A binder for this site must face two kinds of chemistry at once: acidic side chains, which are costly to take out of water, and nonpolar surfaces, which differ in the shapes they accept. The target is a T6SS immunity protein Tdi1 C-terminal domain-containing protein from Advenella, possibly a single domain of it.

Target sequence: MNLNDLTIATDQLDQPRLLKHWQWLLPPEVEVLLVTKTADCFLLDPETGRILFLDTTDGELEQIAADFEQFRNVLGDPEFITDYFSLPLLAPMLDVAMPDNTVFALPVPAVLGGSAETDELTLVDIYEYFEQMGLLWEKLSQIDIQDDDADDETDDQPNRPLDQTKPD

The starting design is a 76-residue minibinder: MELTEEEKKVIEDLKKRIKEKGFNNNRAEARVIRDYLKDLEKAKTPEERKKALKKFKKRGRYQIKRHLAFRELVAQ

All structures and outcomes here are a model's predictions, untested by experiment. Each mutant changes only the binder, and is built from and compared with the best design so far.

What happens with Asn24 to Arg and Arg61 to Tyr? Asn24, in a loop, hydrogen-bonds to the target backbone at Ala110 and Gly114, while Arg61, in helix 3, pairs with target Asp147 and Asp151. The mutant scores far below the start and cannot be placed reliably. Losing either set of polar contacts could be responsible.

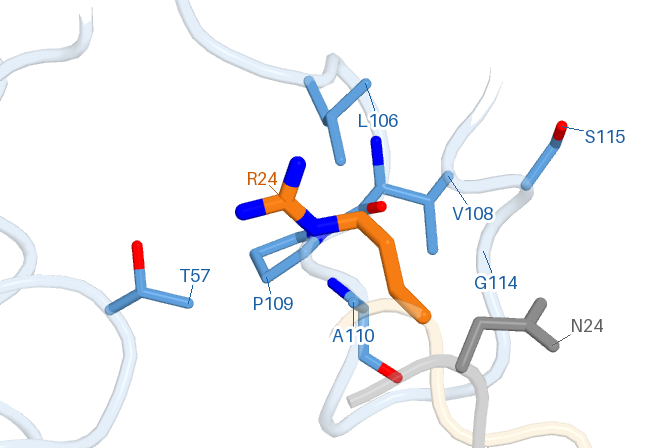
Asn24 to Arg is overlaid on the earlier pose, with the old side chain gray, the new one orange, and target residues including Ala110 and Gly114 blue. These views use one predicted model apiece and draw its polar contacts as dashes; the text goes by what most predictions agree on, which may be fewer bonds.

What does Ala69 to Ile do? This helix 3 alanine only grazes target Leu140 and Ile145. The mutation is computed to be strongly unfavorable, and no dependable complex emerges to explain why.

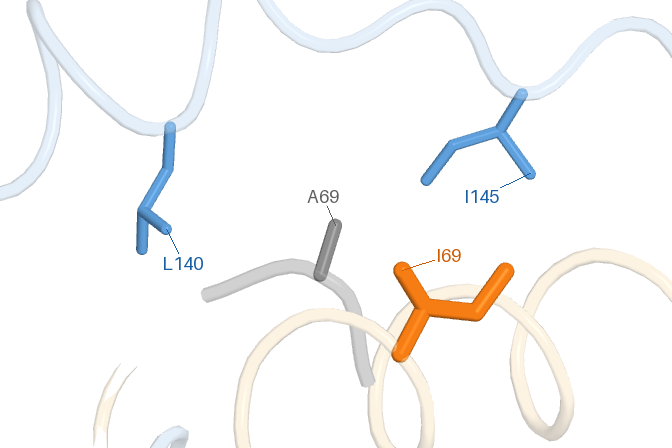
Ala69 to Ile is shown beside target Leu140 and Ile145.

How do Asn24 to Phe, Arg61 to Asn, Gln63 to Glu and Phe70 to Tyr fare together? Besides the polar contacts of Asn24 and Arg61, Gln63 hydrogen-bonds to target Glu60, and Phe70 nestles among target Val111, Leu112, Leu136, Trp137 and Leu140. This is a far poorer predicted binder, with no settled placement. Charge repulsion at Glu60 or a buried hydroxyl may contribute.

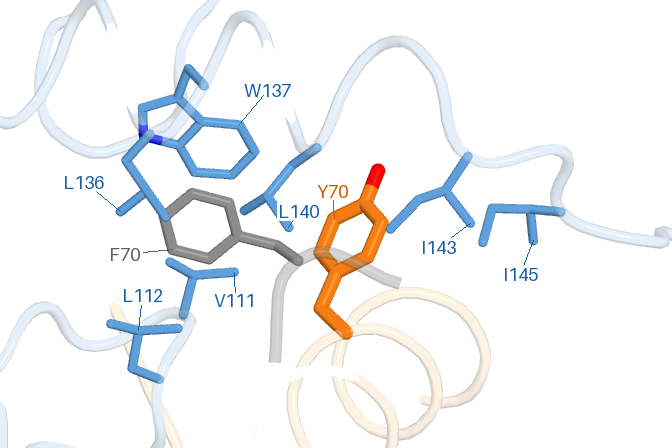
Phe70 to Tyr appears among target Val111, Leu112, Leu136, Trp137 and Leu140.

What about Asn24 to Met with Asn25 to Leu? Asn24 holds the target backbone, and Asn25 hydrogen-bonds to target Asp58. The mutant scores below the start. Met24 just brushes target Ala116, Leu25 finds no lasting partner, and binder Arg34 loses its hydrogen bond to target Tyr84. The lost hydrogen bonds may account for the decline.

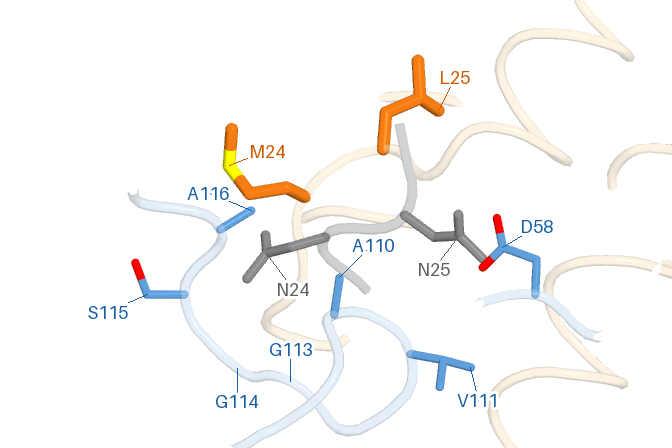
Asn24 to Met and Asn25 to Leu are drawn with target Asp58, Ala110, Gly114 and Ala116.

What follows from Phe23 to Ile, Asn24 to Phe, Lys57 to Glu and Arg66 to Gln? Phe23 rests on target Val111, Asn24 bonds to the backbone nearby, and Lys57 is free. Arg66 pairs with target Glu60, hydrogen-bonds to the backbone of Asp58 and Gly59, and lies against Trp137 and Ile145. By the model, binding is much less likely. No reliable pose results, and the well-connected Arg66 is one suspect.

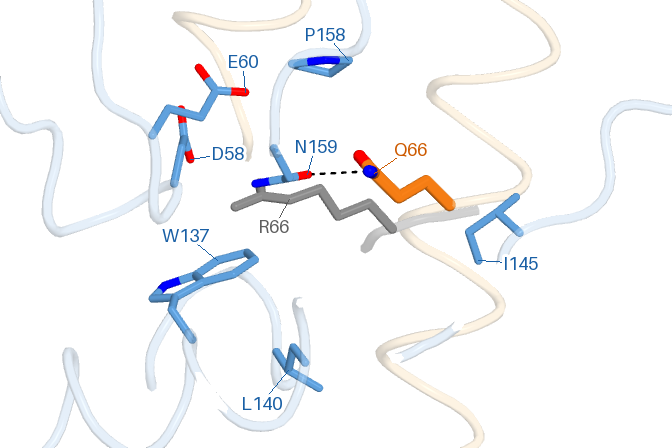
Arg66 to Gln is shown with target Asp58, Glu60, Trp137 and Ile145.

And if Arg66 to Gln comes with Arg34 to Tyr? Arg66 spans acidic and nonpolar target residues, while Arg34, in helix 2, pairs with target Glu62 and hydrogen-bonds to Tyr84. The pair scores far below the start, leaving the placement uncertain. Removing positive charge opposite glutamates is a plausible cause.

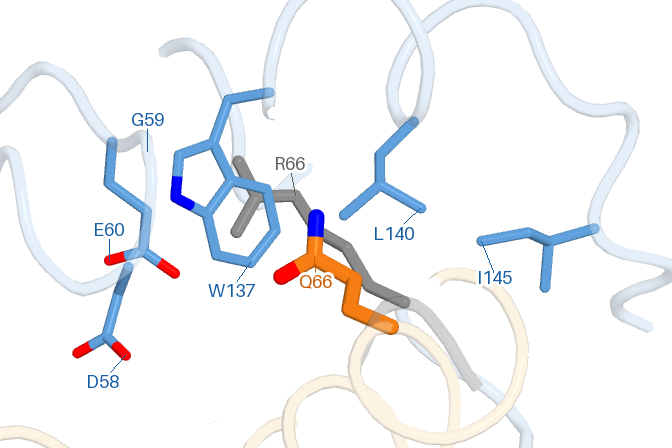
Arg66 to Gln appears near target Gly59, Glu60 and Trp137.

What comes of Gly22 to His and Lys57 to Asp? Loop residue Gly22 skims target Gly113, and Lys57 has no steady partner. The combination is computed to be highly unfavorable, without a trustworthy pose. Contacts explain little, though the loop may need glycine's flexibility.

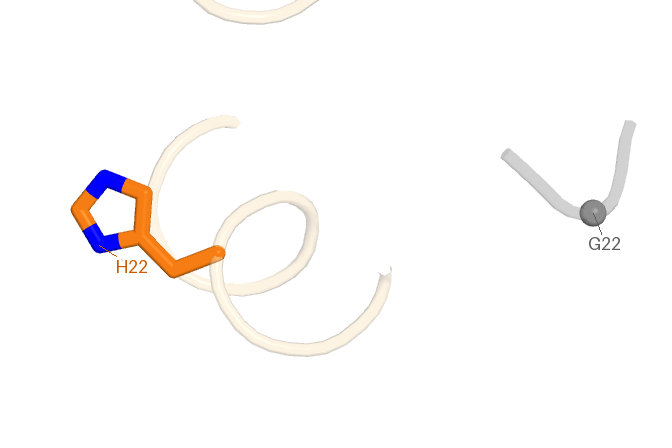
Gly22 to His is overlaid on the earlier pose, with no target residue close enough to draw.

How does the binder respond to Asn25 to His, Arg31 to Lys, Arg34 to Tyr and Lys57 to Arg? Arg31 forms salt bridges with target Asp55, Asp58, Glu60 and Glu62. Asn25 and Arg34 meet the same acidic patch, while Lys57 does not. The mutant is a much poorer predicted binder and has no clear pose. Perhaps lysine cannot reproduce arginine's broad hydrogen bonding, but that mutation is not isolated.

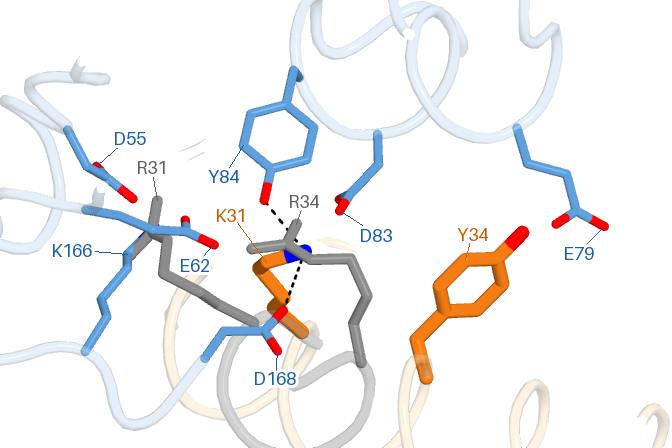
Arg31 to Lys and Arg34 to Tyr are drawn with target Asp55, Glu62 and Tyr84.

What happens with Asn26 to Thr and Glu29 to Pro? Neither the loop asparagine nor the helix 2 glutamate touches the target steadily. The mutant scores above the start and becomes the best design so far. Thr26 sits against target Ala110 and Val111, and binder Arg71 gains a hydrogen bond to the backbone of that valine. Threonine's methyl group probably suits this nonpolar spot. Pro29 makes no lasting contact.

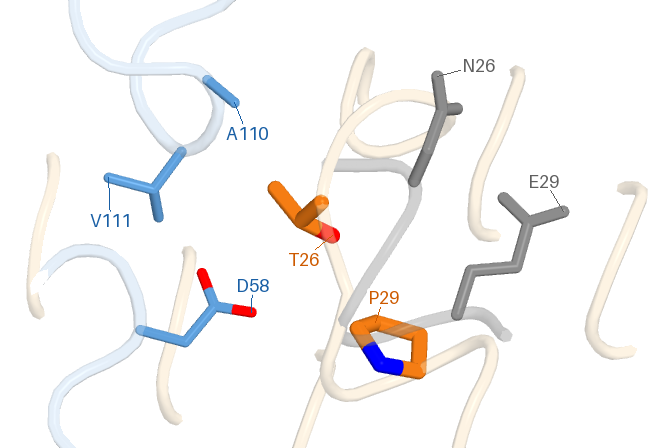
Asn26 to Thr and Glu29 to Pro are shown with target Asp58, Ala110 and Val111.

What if Thr26 goes back to Asn while Pro29 stays? The threonine lies against target Ala110 and Val111. The reversal is far less likely to bind, by the model, and its placement is unreliable. Thr26 therefore matters, at least alongside Pro29, likely through its packing.

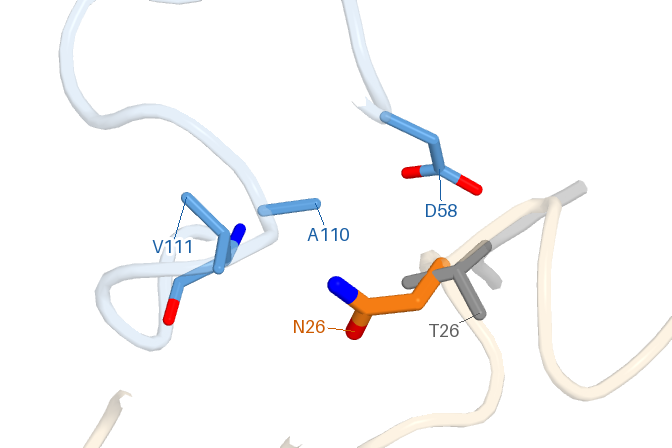
Thr26 to Asn appears beside target Asp58, Ala110 and Val111.

How do Phe23 to His and Lys57 to Ile fare? Phe23 now only brushes target Val111, and Lys57 remains free. This mutant scores far below the best design so far and cannot be positioned with confidence. Such sparse contacts do not explain the drop.

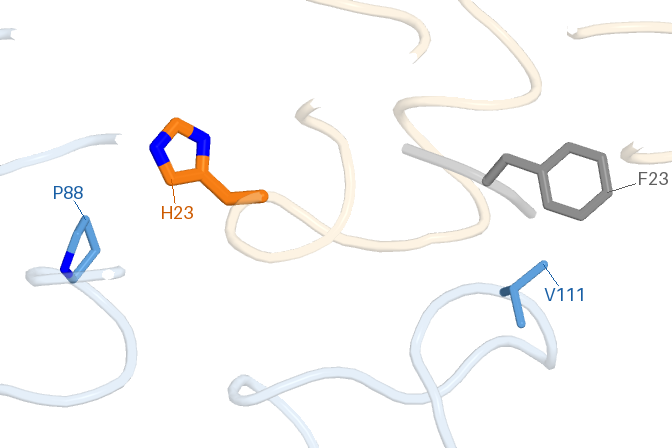
Phe23 to His is overlaid on the earlier pose near target Pro88 and Val111.

What does Leu73 to Tyr do? Leu73, late in helix 3, leans on target Lys139 and Leu140. The result is a poorer predicted binder. Tyr73 meets target Leu140 and Ile143, but binder Arg71 loses its backbone hydrogen bond and binder Val74 leaves target Leu136. The larger ring may nudge the helix end aside.

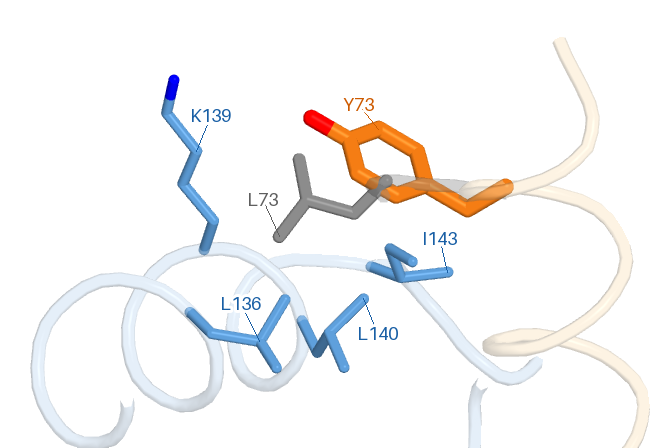
Leu73 to Tyr is drawn with target Leu136, Lys139, Leu140 and Ile143.

What does Ala69 to Ile do with Thr26 and Pro29 present? The alanine still hardly reaches target Leu140 and Ile145. This time the mutation is computed to be favorable, and it is kept. Ile69 packs against both, while binder Lys65, Arg66 and His67 gain contacts with target Asp148, Leu140 and Asp58, respectively. Isoleucine seems to fill a gap, but its earlier failure shows that the benefit depends on the surrounding sequence.

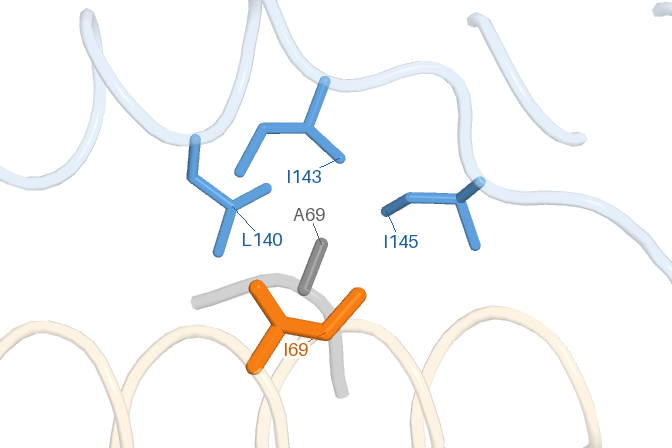
Ala69 to Ile is shown with target Leu140, Ile143 and Ile145.

What about Glu5 to Lys? Glu5 sits in helix 1 without a steady target contact. The mutant scores far below the best design so far and lacks a dependable pose. The interface offers no explanation.

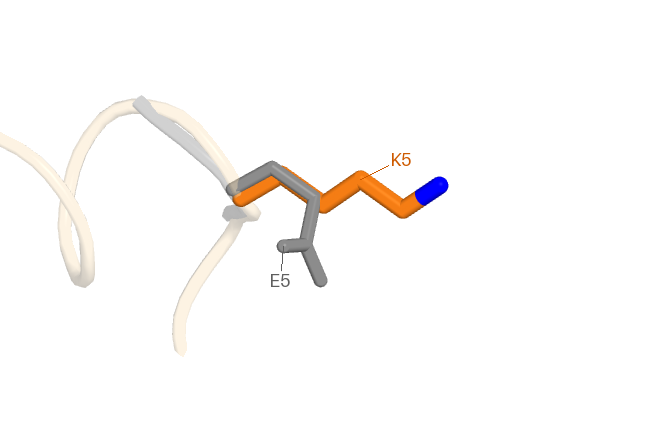
Glu5 to Lys is overlaid on the earlier pose, with no target residue near enough to show.

What follows from Asn25 to Leu, Lys65 to Arg, Phe70 to Leu and Leu73 to Phe? Asn25 now touches target Leu106 and Val111, and Lys65 engages target Ile145, Gln146 and Asp148. Phe70 and Leu73 cover the surface around target Leu140. The model finds binding much less likely and gives no firm placement. Leucine may underfill the space left by Phe70, though any of these mutations could contribute.

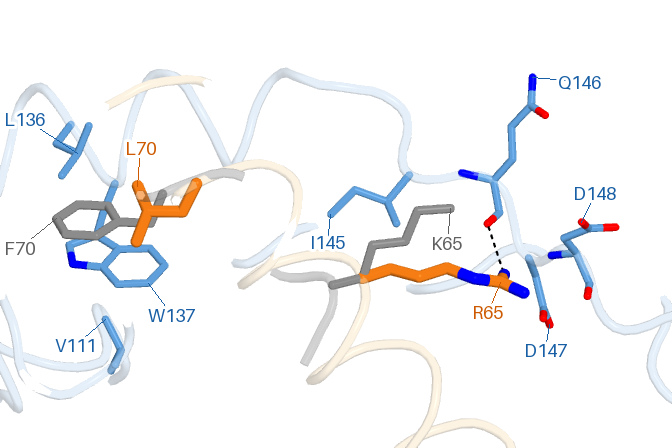
Phe70 to Leu and Lys65 to Arg appear with target Leu136, Trp137, Ile145 and Asp148.

What comes of Glu5 to Lys, Asn25 to Met, Ala30 to Arg and His67 to Leu? Glu5 and Ala30 lack steady partners, Asn25 touches target Leu106 and Val111, and His67 hydrogen-bonds to target Asp58 and rests on Trp137. The mutant is a better predicted binder, and all four mutations are kept. In a shifted pose, Arg30 pairs with target Asp83 and Leu67 meets target Val111, while Lys5 and Met25 stay free. Binder Asn24 gains hydrogen bonds to the target backbone, and binder Arg31 loses target Asp55. The new salt bridge and nonpolar contact may help, but neither is tested alone.

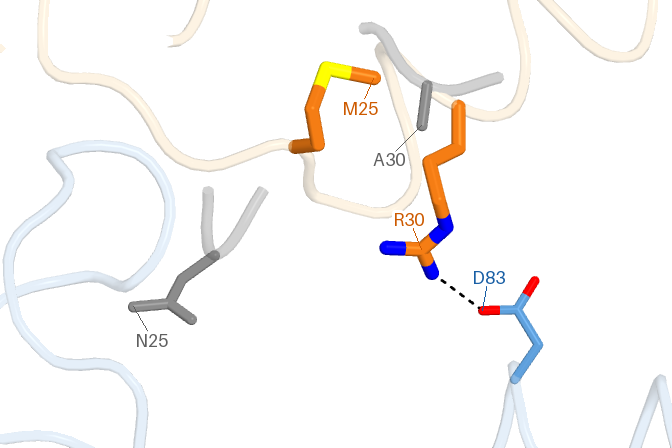
Asn25 to Met and Ala30 to Arg are shown with target Asp83, the earlier binder overlaid on the mutant's pose.

How do Arg30 to Met, Arg66 to Val, Phe70 to Glu and Arg71 to Ala fare? Arg30 and Arg66 pair with target Asp83 and Glu60, respectively, Phe70 occupies the nonpolar patch, and Arg71 lies on target Leu112. The set is computed to be very unfavorable, with no reliable complex. Lost salt bridges and a carboxylate among nonpolar residues are both plausible causes.

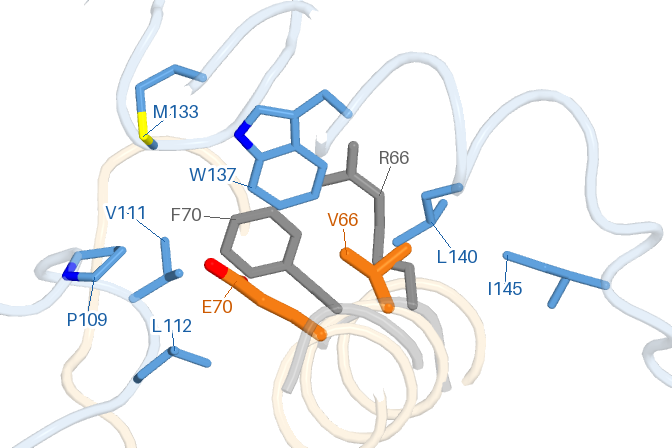
Arg66 to Val and Phe70 to Glu are overlaid on the earlier pose near target Val111, Trp137 and Leu140.

What happens with Phe23 to His, Arg34 to Ser, Lys54 to Arg and Arg66 to Met? Phe23 rests on target Leu112, and the others pair with target Glu62, Asp156 and Glu60, in that order. The mutant scores far below the best design so far, and its pose is uncertain. Serine and methionine cannot form salt bridges, which may be part of the reason.

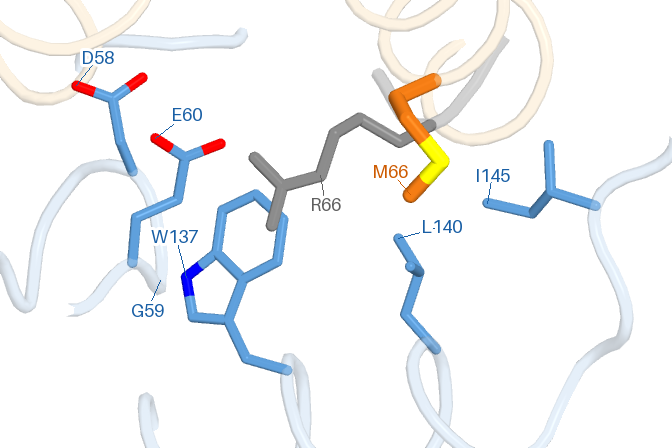
Arg66 to Met is overlaid on the earlier pose beside target Asp58, Glu60 and Trp137.

The best design overall carries Lys5, Met25, Thr26, Pro29, Arg30, Leu67 and Ile69. It scores far above the start and has a confidently predicted interface.

Its sequence is: MELTKEEKKVIEDLKKRIKEKGFNMTRAPRRVIRDYLKDLEKAKTPEERKKALKKFKKRGRYQIKRLLIFRELVAQ

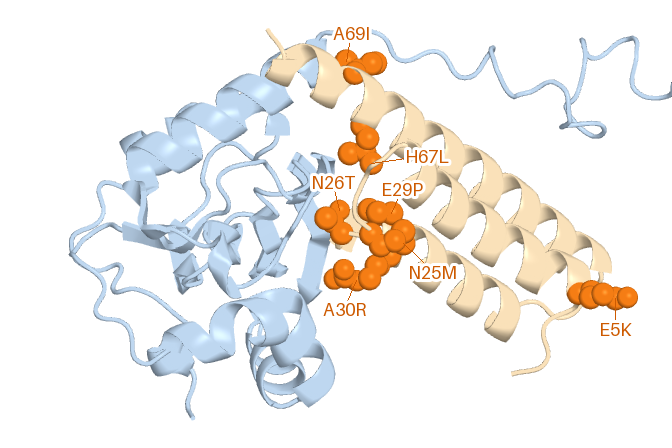
The whole complex shows the target in pale blue and the binder in pale orange, with side chains that differ from the start as orange spheres.

The predictions favor a binder that brings positive charge to the target's acids and close packing to its nonpolar patch. On helix 2, Arg27, Arg30, Arg31 and Arg34 together meet target Asp40, Asp55, Glu60, Glu62 and Asp83. On helix 3, Lys54 and Arg61 reach the target's acidic tail, and Arg66 combines charge pairing, backbone hydrogen bonds and packing. Binder Phe70 centers the nonpolar face, with aliphatic Leu67, Ile69, Leu73 and Val74 around it, together covering target Val111, Leu112, Leu136, Trp137 and Leu140. In the binder's loop, the model favors compact Thr26 and hydrogen-bonding Asn24.

The predictions argue against tyrosine at binder position 73 and against asparagine at 26 alongside Pro29. They also discourage replacing Phe23, Asn24, Arg34, Arg61, Arg66 or Phe70, although that evidence comes only from combined mutations. Ile69 and Lys5 are each unfavorable in one setting yet present in the best design, so each side chain is best judged in the sequence that will carry it.